The binder in this study covers a mostly helical face of a Post-SET domain-containing protein from Actinomycetota, where alanines and larger hydrophobic side chains lie among charged and polar ones. All structures and binding outcomes here are computed predictions, and none comes from an assay.

Target: MGAREERLGANEALFREVNEHVAEVAEQFIAGESPMEFSCECGDGACVEKIAMTVDEYEAVRAKATQFAVVPGHEVPDIERVVERHPNYLVIEKQDPDAEEVARETDPRT

Starting nanobody: EVQLVESGGGVVQPGGSLRLSCVASRIIKRLNLAAWYRQTPGNQRDWLATINSFGLHVYADSVKGRFTVSRDNAKNTVYLQMNSLRPEDTALYYCRDPSRGYWGQGTLVTVSS

This is the structural model for those sequences.
């Protein structure tokens, strides 16, 4: 695994962990149909973008360890593919076996 | 078996500083993610900060600007530098490995005059 892929994966995992805290709060106070602001889960450590998703939409992304939600244009096509397109976010899936391993090793739902 | 050990807690006056350490066991070859939490009696643990293996970090709003998380990968150690401490920062402080679900046993910080 290259250092670039490791760093991107590590950053994505950090943003995903932050989003777990957002989802936890939302489940206490908000029905699953109301949008919440989640962090973009891209590999750019300088990213400060937010994604409006319902808790149900977020949970659907979390159902697979190798999927992440990103702002359109923040995907990295050489190591992942877009599996869903929404007006305000994309769902990407890691394609590289080593990137998949990082995503699984850091999965908050295991 | 204890996989994470916190240290550096103590008694300080308001406005003071402390630096907490979290040392990971050698069985944990590298902390992919490390997080700091704190807990007051009768309350759930509150998340404070998370840092990844490359040094990217995020803070809870309640401590942003006062607390700094950092790491030393050669020592498999994560730090929490706490500045401008207030009485409401009094708590048991925990380190967590969110990827593996490990918690440390905690280190007590008391801020009082």
């Amino acid at each position: 695994m290259g250092a670039r892929e490791e760093r991107l994966g590590a950053n994505e995992a950090l943003f995903r962990e932050v989003n777990e805290h957002v989802a936890e709060v939302a489940e206490q106070f908000i029905a699953g149909e109301s949008p919440m602001e989640f962090s973009c889960e891209c590999g750019d450590g300088a990213c400060v973008e937010k994604i409006a998703m319902t808790v149900d939409e977020y949970e659907a992304v979390r159902a697979k360890a190798t999927q992440f939600a990103v702002v359109p244009g923040h995907e990295v096509p050489d190591i992942e593919r877009v599996v869903e397109r929404h007006p305000n976010y994309l769902v990407i899936e890691k394609q590289d076996p080593d990137a998949e391993e990082v995503a699984r090793e850091t999965d908050p739902r295991t | 078996e204890v996989q994470l050990v916190e240290s550096g807690g103590g008694v300080v006056q308001p406005g003071g500083s402390l630096r907490l350490s979290c040392v990971a066991s050698r069985i944990i070859k590298r902390l992919n993610l490390a997080a700091w939490y704190r807990q007051t009696p009768g309350n759930q643990r509150d998340w404070l900060a998370t840092i990844n293996s490359f040094g990217l970090h995020v803070y809870a709003d309640s401590v942003k600007g006062r607390f700094t998380v950092s790491r030393d990968n050669a020592k498999n150690t994560v730090y929490l530098q706490m500045n401008s401490l207030r009485p409401e920062d009094t708590a048991l402080y925990y380190c967590r490995d969110p990827s593996r679900g490990y918690w440390g046993q905690g280190t007590l910080v008391t801020v009082s005059s």

Residues are numbered sequentially along each chain, without an antibody numbering scheme. The binder's CDR2 lies along the target helix bearing A10, N11 and L14. CDR1 reaches target E6, A13 and T106, CDR3 meets E17, and the framework rests against H21. Every edit is to the binder, and each variant is built on and compared with the best design so far.

## Variant 1: L33I/F54W

In CDR1, L33 packs against target A13 and L14, while F54 in CDR2 covers target E6, R7 and A10. Editing both is predicted to be neutral, so the starting design stays. I33 trades L14 for E17 and T106, and the larger W54 adds A3. Both remain hydrophobic, which may explain why they are tolerated.

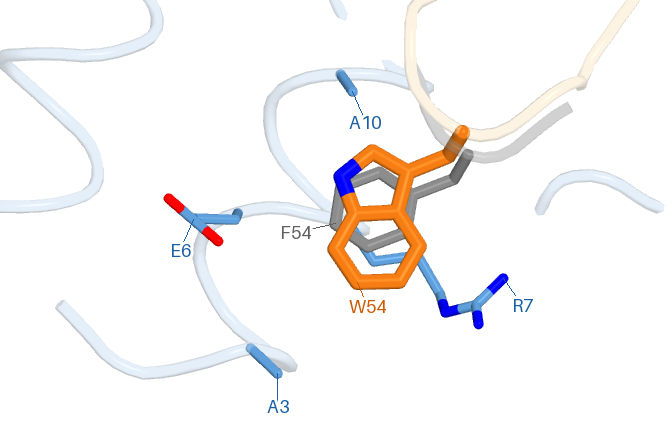
F54W beside target A3, E6, R7 and A10, with the old side chain gray, the new one orange and target residues blue. In every panel, a dashed line is a polar contact in that particular model; the text follows the consensus of the predictions, so the two can differ.

## Variant 2: L33V/T50V

Valine replaces both L33 and CDR2's T50, which share target L14 as a partner. The modelled interface deteriorates sharply, and no reliable pose emerges. Shortening the leucine may leave a gap, or the threonine's hydroxyl may be missed.

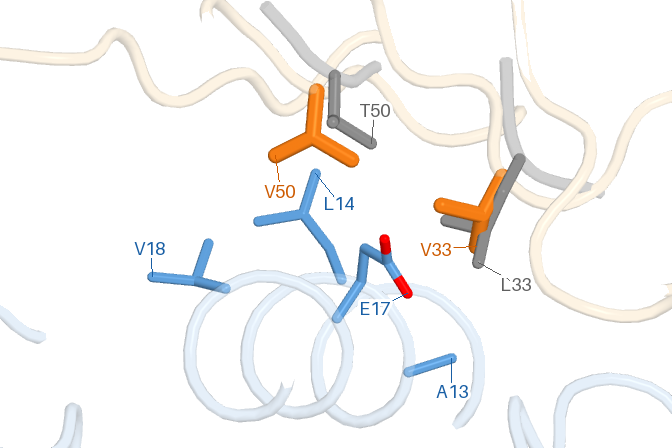
L33V/T50V with target A13, L14, E17 and V18.

## Variant 3: P98V/S99Q

These edits fall in CDR3, where P98 rests on target E17 and S99 grazes E105 and T106. The variant is predicted to bind far worse and cannot be placed with confidence. Proline restricts the backbone, so removing it may loosen the loop, though the longer glutamine could also interfere.

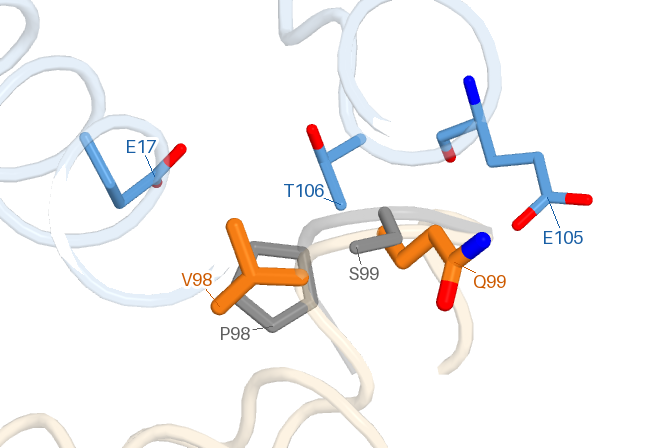
P98V/S99Q overlaid on the earlier pose, with target E17, E105 and T106.

## Variant 4: L33Q/R96N

Polar amides replace L33, on target A13 and L14, and CDR3's R96, which only brushes target E17. The pair is predicted to be deleterious. Neither new residue holds a steady contact, although framework W47 picks up target V18. Glutamine probably suits the nonpolar patch poorly, and losing a positive charge near E17 may add to the cost.

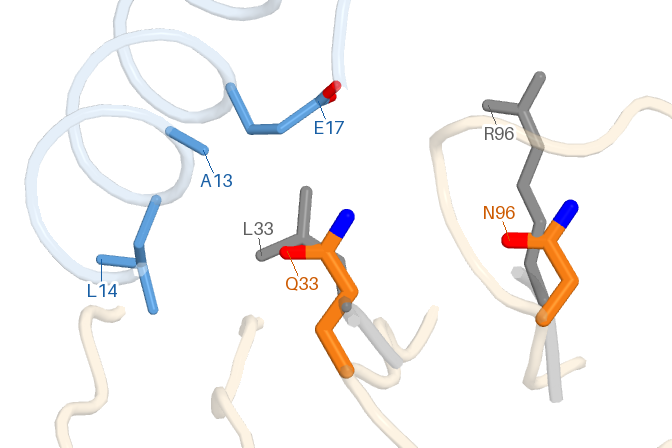
L33Q/R96N near target A13, L14 and E17.

## Variant 5: I51V/L56R

Within CDR2, I51 hardly reaches target L14, whereas L56 nestles among target N11, L14, F15 and G45. With these edits, predicted binding is much worse and the pose becomes uncertain. A long, charged arginine seems a poor match for that largely hydrophobic site, though I51V may contribute.

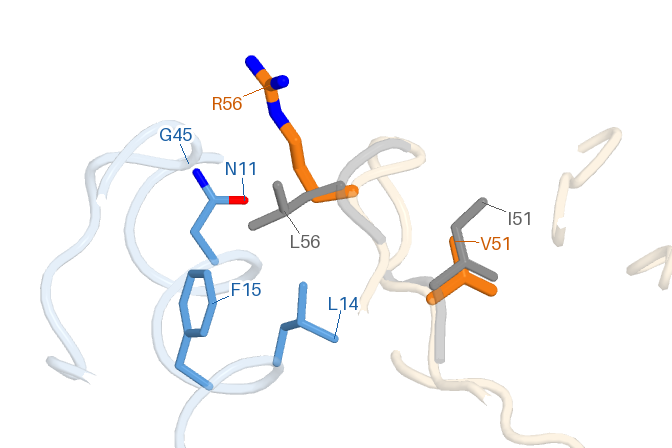
I51V/L56R with target N11, L14, F15 and G45.

## Variant 6: L56P/R96Y

Proline takes the place of L56 beside target L14 and F15, and tyrosine replaces R96 at the fringe of target E17. This combination is predicted to be strongly deleterious, leaving no trustworthy pose. Proline lacks leucine's reach and could distort CDR2, while tyrosine adds bulk and removes a charge.

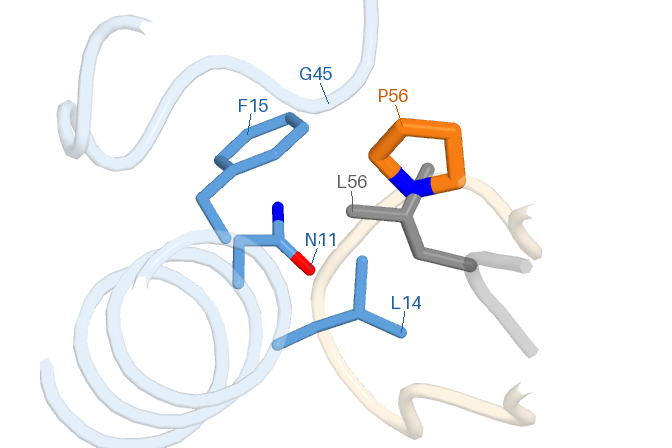
L56P on the earlier pose, among target N11, L14, F15 and G45.

## Variant 7: L33R/F54Y

L33, against target A13 and L14, becomes arginine, and the F54 ring over target E6, R7 and A10 acquires a hydroxyl. The modelled interface deteriorates greatly, with no dependable placement of the binder. Putting a charge on a nonpolar patch is the more drastic change, but this pair alone cannot assign the blame.

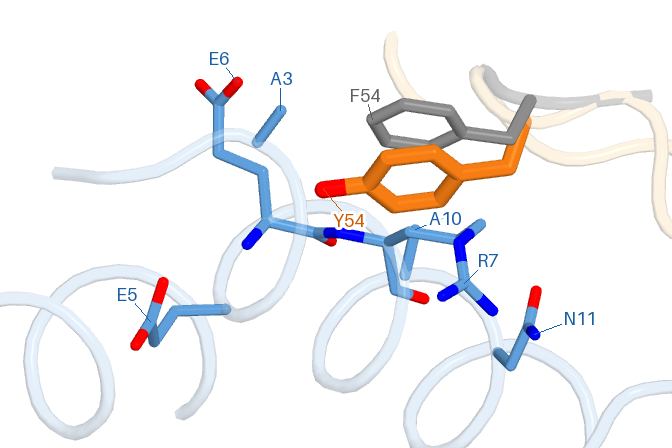
F54Y overlaid on the earlier pose, near target E6, R7 and A10.

## Variant 8: I51L/L56F

I51, at the margin of target L14, changes its branching, and L56 becomes aromatic in its site by target N11, L14, F15 and G45. The result is predicted to bind far worse, and its position is unresolved. Both residues stay hydrophobic, so shape is the likely problem, perhaps because the site cannot fit a ring.

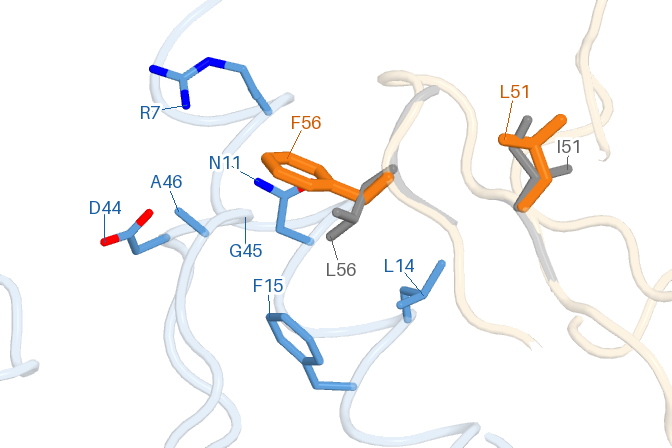
I51L/L56F on the earlier pose, with target N11, L14, F15 and G45.

## Variant 9: N32H/V58W

CDR1's N32 lies against target T106, and CDR2's V58 against target L14 and V18. Giving both a ring is predicted to be highly deleterious, and no convincing complex forms. Tryptophan may be too large for the space over the helix, although an effect of H32 cannot be excluded.

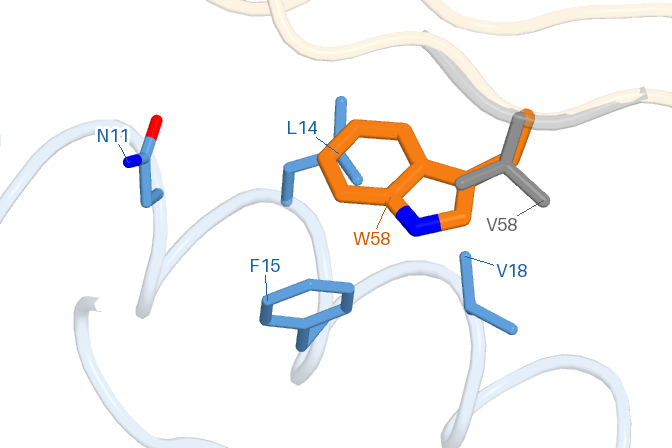
V58W overlaid on the earlier pose, beside target L14, F15 and V18.

## Variant 10: L31V/F54Y

L31 in CDR1 has no stable target contact, and F54 lies over target E6, R7 and A10. The modelled interface improves greatly, making this the best design so far, and both edits carry forward.

Y54 keeps the ring's packing and adds a hydrogen bond to E6, whose carboxylate is a natural partner for a hydroxyl. V31 has no stable contact in this model but may help shape CDR1, so the credit cannot be divided. The result also points to L33R as the likelier problem in variant 7.

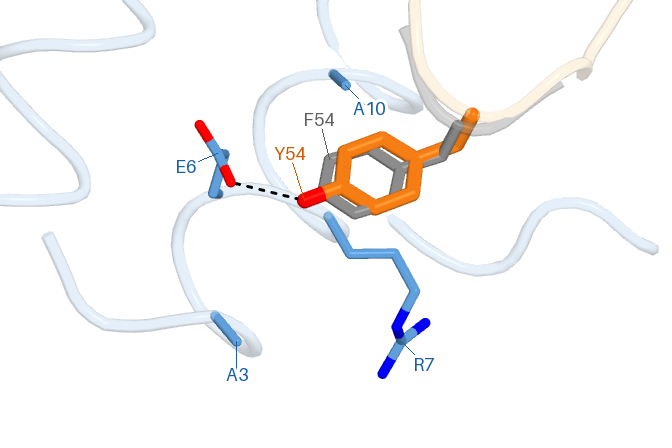
F54Y with target A3, E6, R7 and A10.

## Variant 11: N52S/S53N

In CDR2, N52 packs on target A10 and L14 and hydrogen-bonds to N11 and the A10 backbone, while S53 skims A10. Swapping the two is predicted to be neutral, and neither edit is kept. S52 loses the hydrogen bonds, and N53 makes no lasting contact. A new salt bridge from binder R30 to target E101 might compensate, or those bonds may matter less than they appear to.

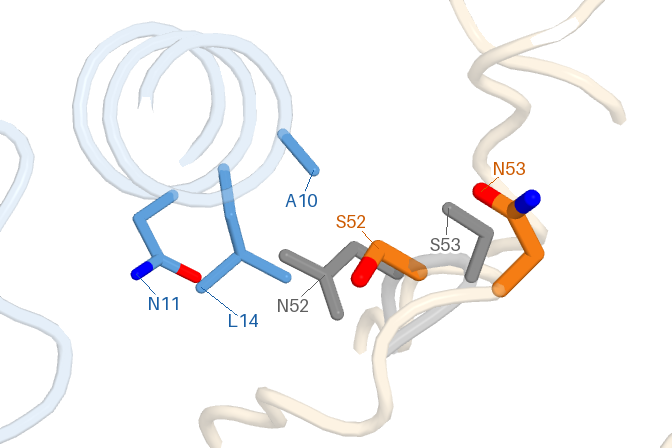
N52S/S53N beside target A10, N11 and L14.

## Variant 12: N32S/Y54F

N32 has no steady partner in the best design so far, while Y54 packs on the target helix and bonds to E6. Predicted binding becomes far worse, with no settled pose. Phenylalanine cannot make that hydrogen bond, which supports a role for the hydroxyl, though N32S could also disturb CDR1.

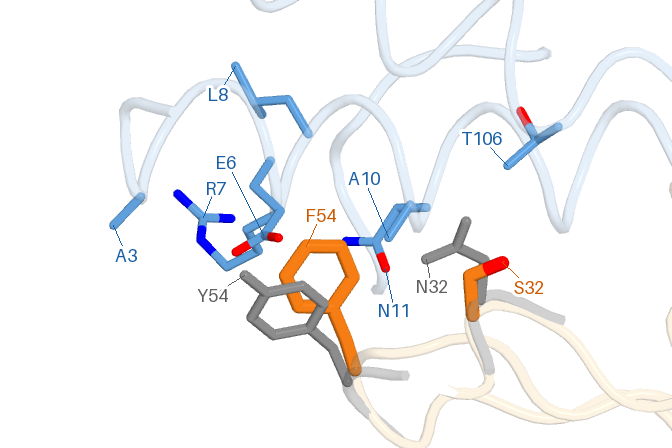
N32S/Y54F on the earlier pose, with target E6, R7, A10 and T106.

## Variant 13: S53N/V58H

S53 makes glancing contact with target A10, and V58 sits on target L14 and V18. These edits are predicted to be beneficial, and both join V31 and Y54 in the best design so far.

N53 still only skims A10, H58 keeps the valine's partners, and binder W47 loses a hydrogen bond to target H21. The contacts do not explain the gain. Histidine may fill the space better than valine without tryptophan's bulk, but neither edit is tested alone.

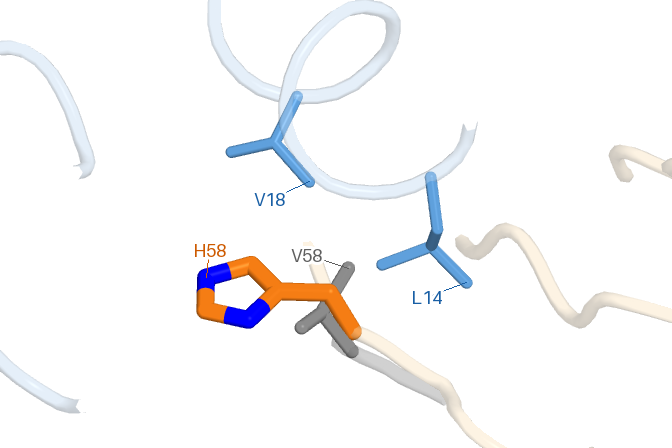
V58H against target L14 and V18.

## Variant 14: I51L/Y54K

Leucine replaces I51, on the edge of target L14, and lysine replaces Y54 over target E6, R7 and A10. The variant is predicted to bind much worse and finds no reliable pose. Lysine could pair with E6, but it gives up the flat ring and brings a positive charge near R7. I51L, shared with variant 8, is also suspect.

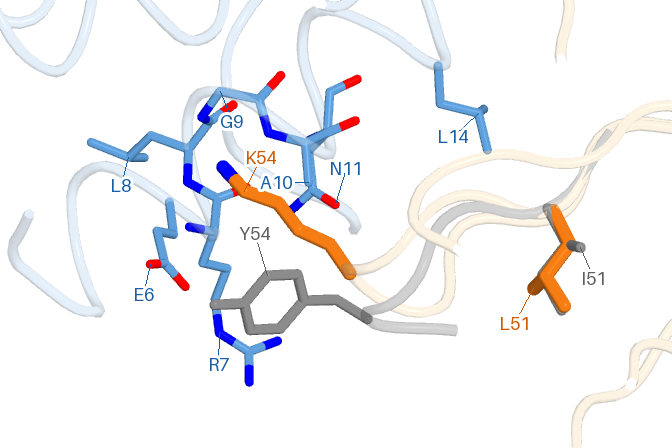
I51L/Y54K overlaid on the earlier pose, near target E6, R7, A10 and L14.

## Variant 15: V31L/T50V

In the best design so far, V31 now packs against target E6, A10 and V102, and T50 against target L14 and E17. With both edited, the modelled interface deteriorates severely.

L31 holds no steady contact, and V50 keeps only L14. Binder Y37 gains contact with target H21, but binder K29 loses its hydrogen bond to the target E105 backbone, and R30 stops packing on E6. Leucine may displace this stretch of CDR1. T50V also appears in variant 2, so the threonine may matter too.

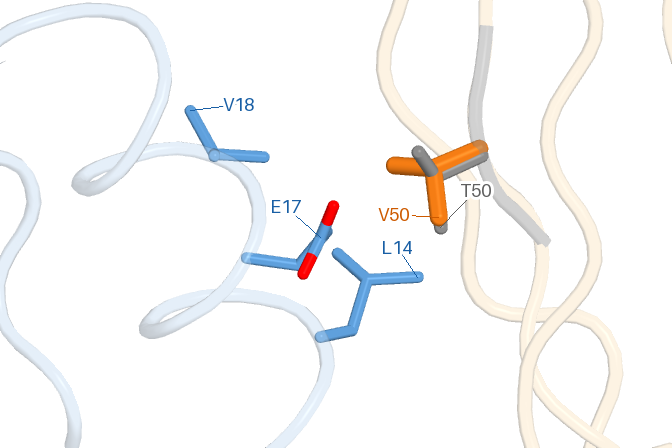
T50V with target L14, E17 and V18.

## Variant 16: R30N/L56S

CDR1's R30 forms a salt bridge with target E6 and a hydrogen bond to the M1 backbone, while L56 fills the site by target L14 and F15. Two small polar replacements are predicted to be strongly deleterious, and the binder cannot be confidently positioned. Asparagine cannot form the salt bridge and serine probably leaves a cavity, so either could be responsible.

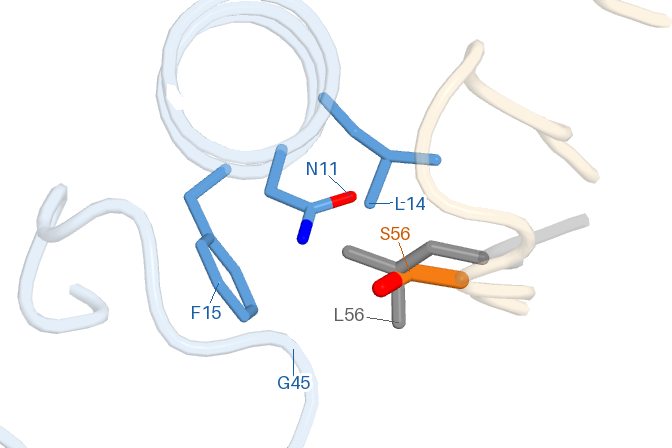
L56S on the earlier pose, among target N11, L14, F15 and G45.

## Variant 17: L33F/P98L

Larger hydrophobic residues replace L33, on target A13 and L14, and P98, on target E17. The model predicts far worse binding and yields no credible pose. Phenylalanine may crowd the helix, and losing proline may loosen CDR3, as suspected in variant 3.

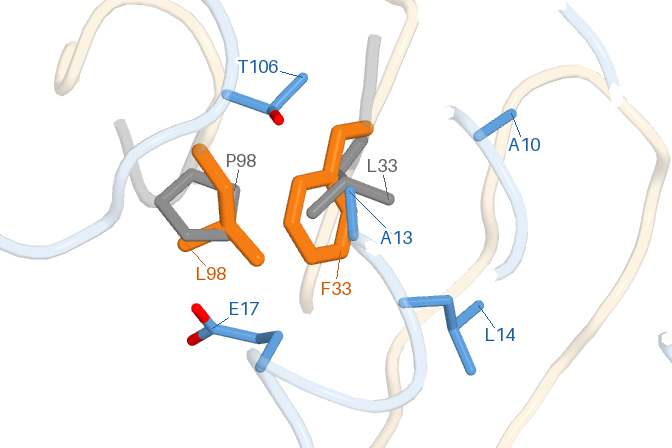
L33F/P98L overlaid on the earlier pose, with target A13, L14, E17 and T106.

## What this target wants

The best design overall is variant 13, carrying L31V/S53N/F54Y/V58H. It is predicted to bind far better than the starting nanobody, with a confidently modelled interface.

Final sequence: EVQLVESGGGVVQPGGSLRLSCVASRIIKRVNLAAWYRQTPGNQRDWLATINNYGLHHYADSVKGRFTVSRDNAKNTVYLQMNSLRPEDTALYYCRDPSRGYWGQGTLVTVSS

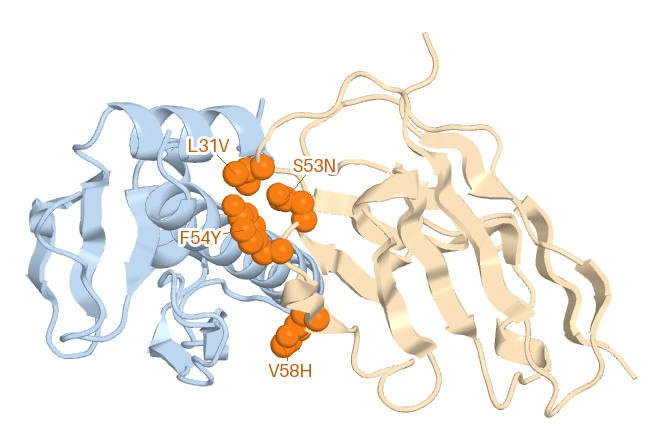
The final complex, with the target pale blue, the binder pale orange and side chains that differ from the start as orange spheres.

The predictions favor close-fitting, moderately sized side chains around target L14: leucine or possibly isoleucine at binder position 33, threonine at 50, leucine at 56 and histidine at 58. Around target E6, they favor arginine at 30 for the salt bridge, a compact valine at 31, and tyrosine at 54, which both packs and donates a hydrogen bond. Binder N52 bonds to the helix but appears replaceable, while P98 seems worth keeping against target E17.

The models argue against charged, polar or aromatic replacements for the leucines at 33 and 56, tryptophan at 58, and loss of the ring at 54. Because all edits come in pairs, each of these preferences remains an inference.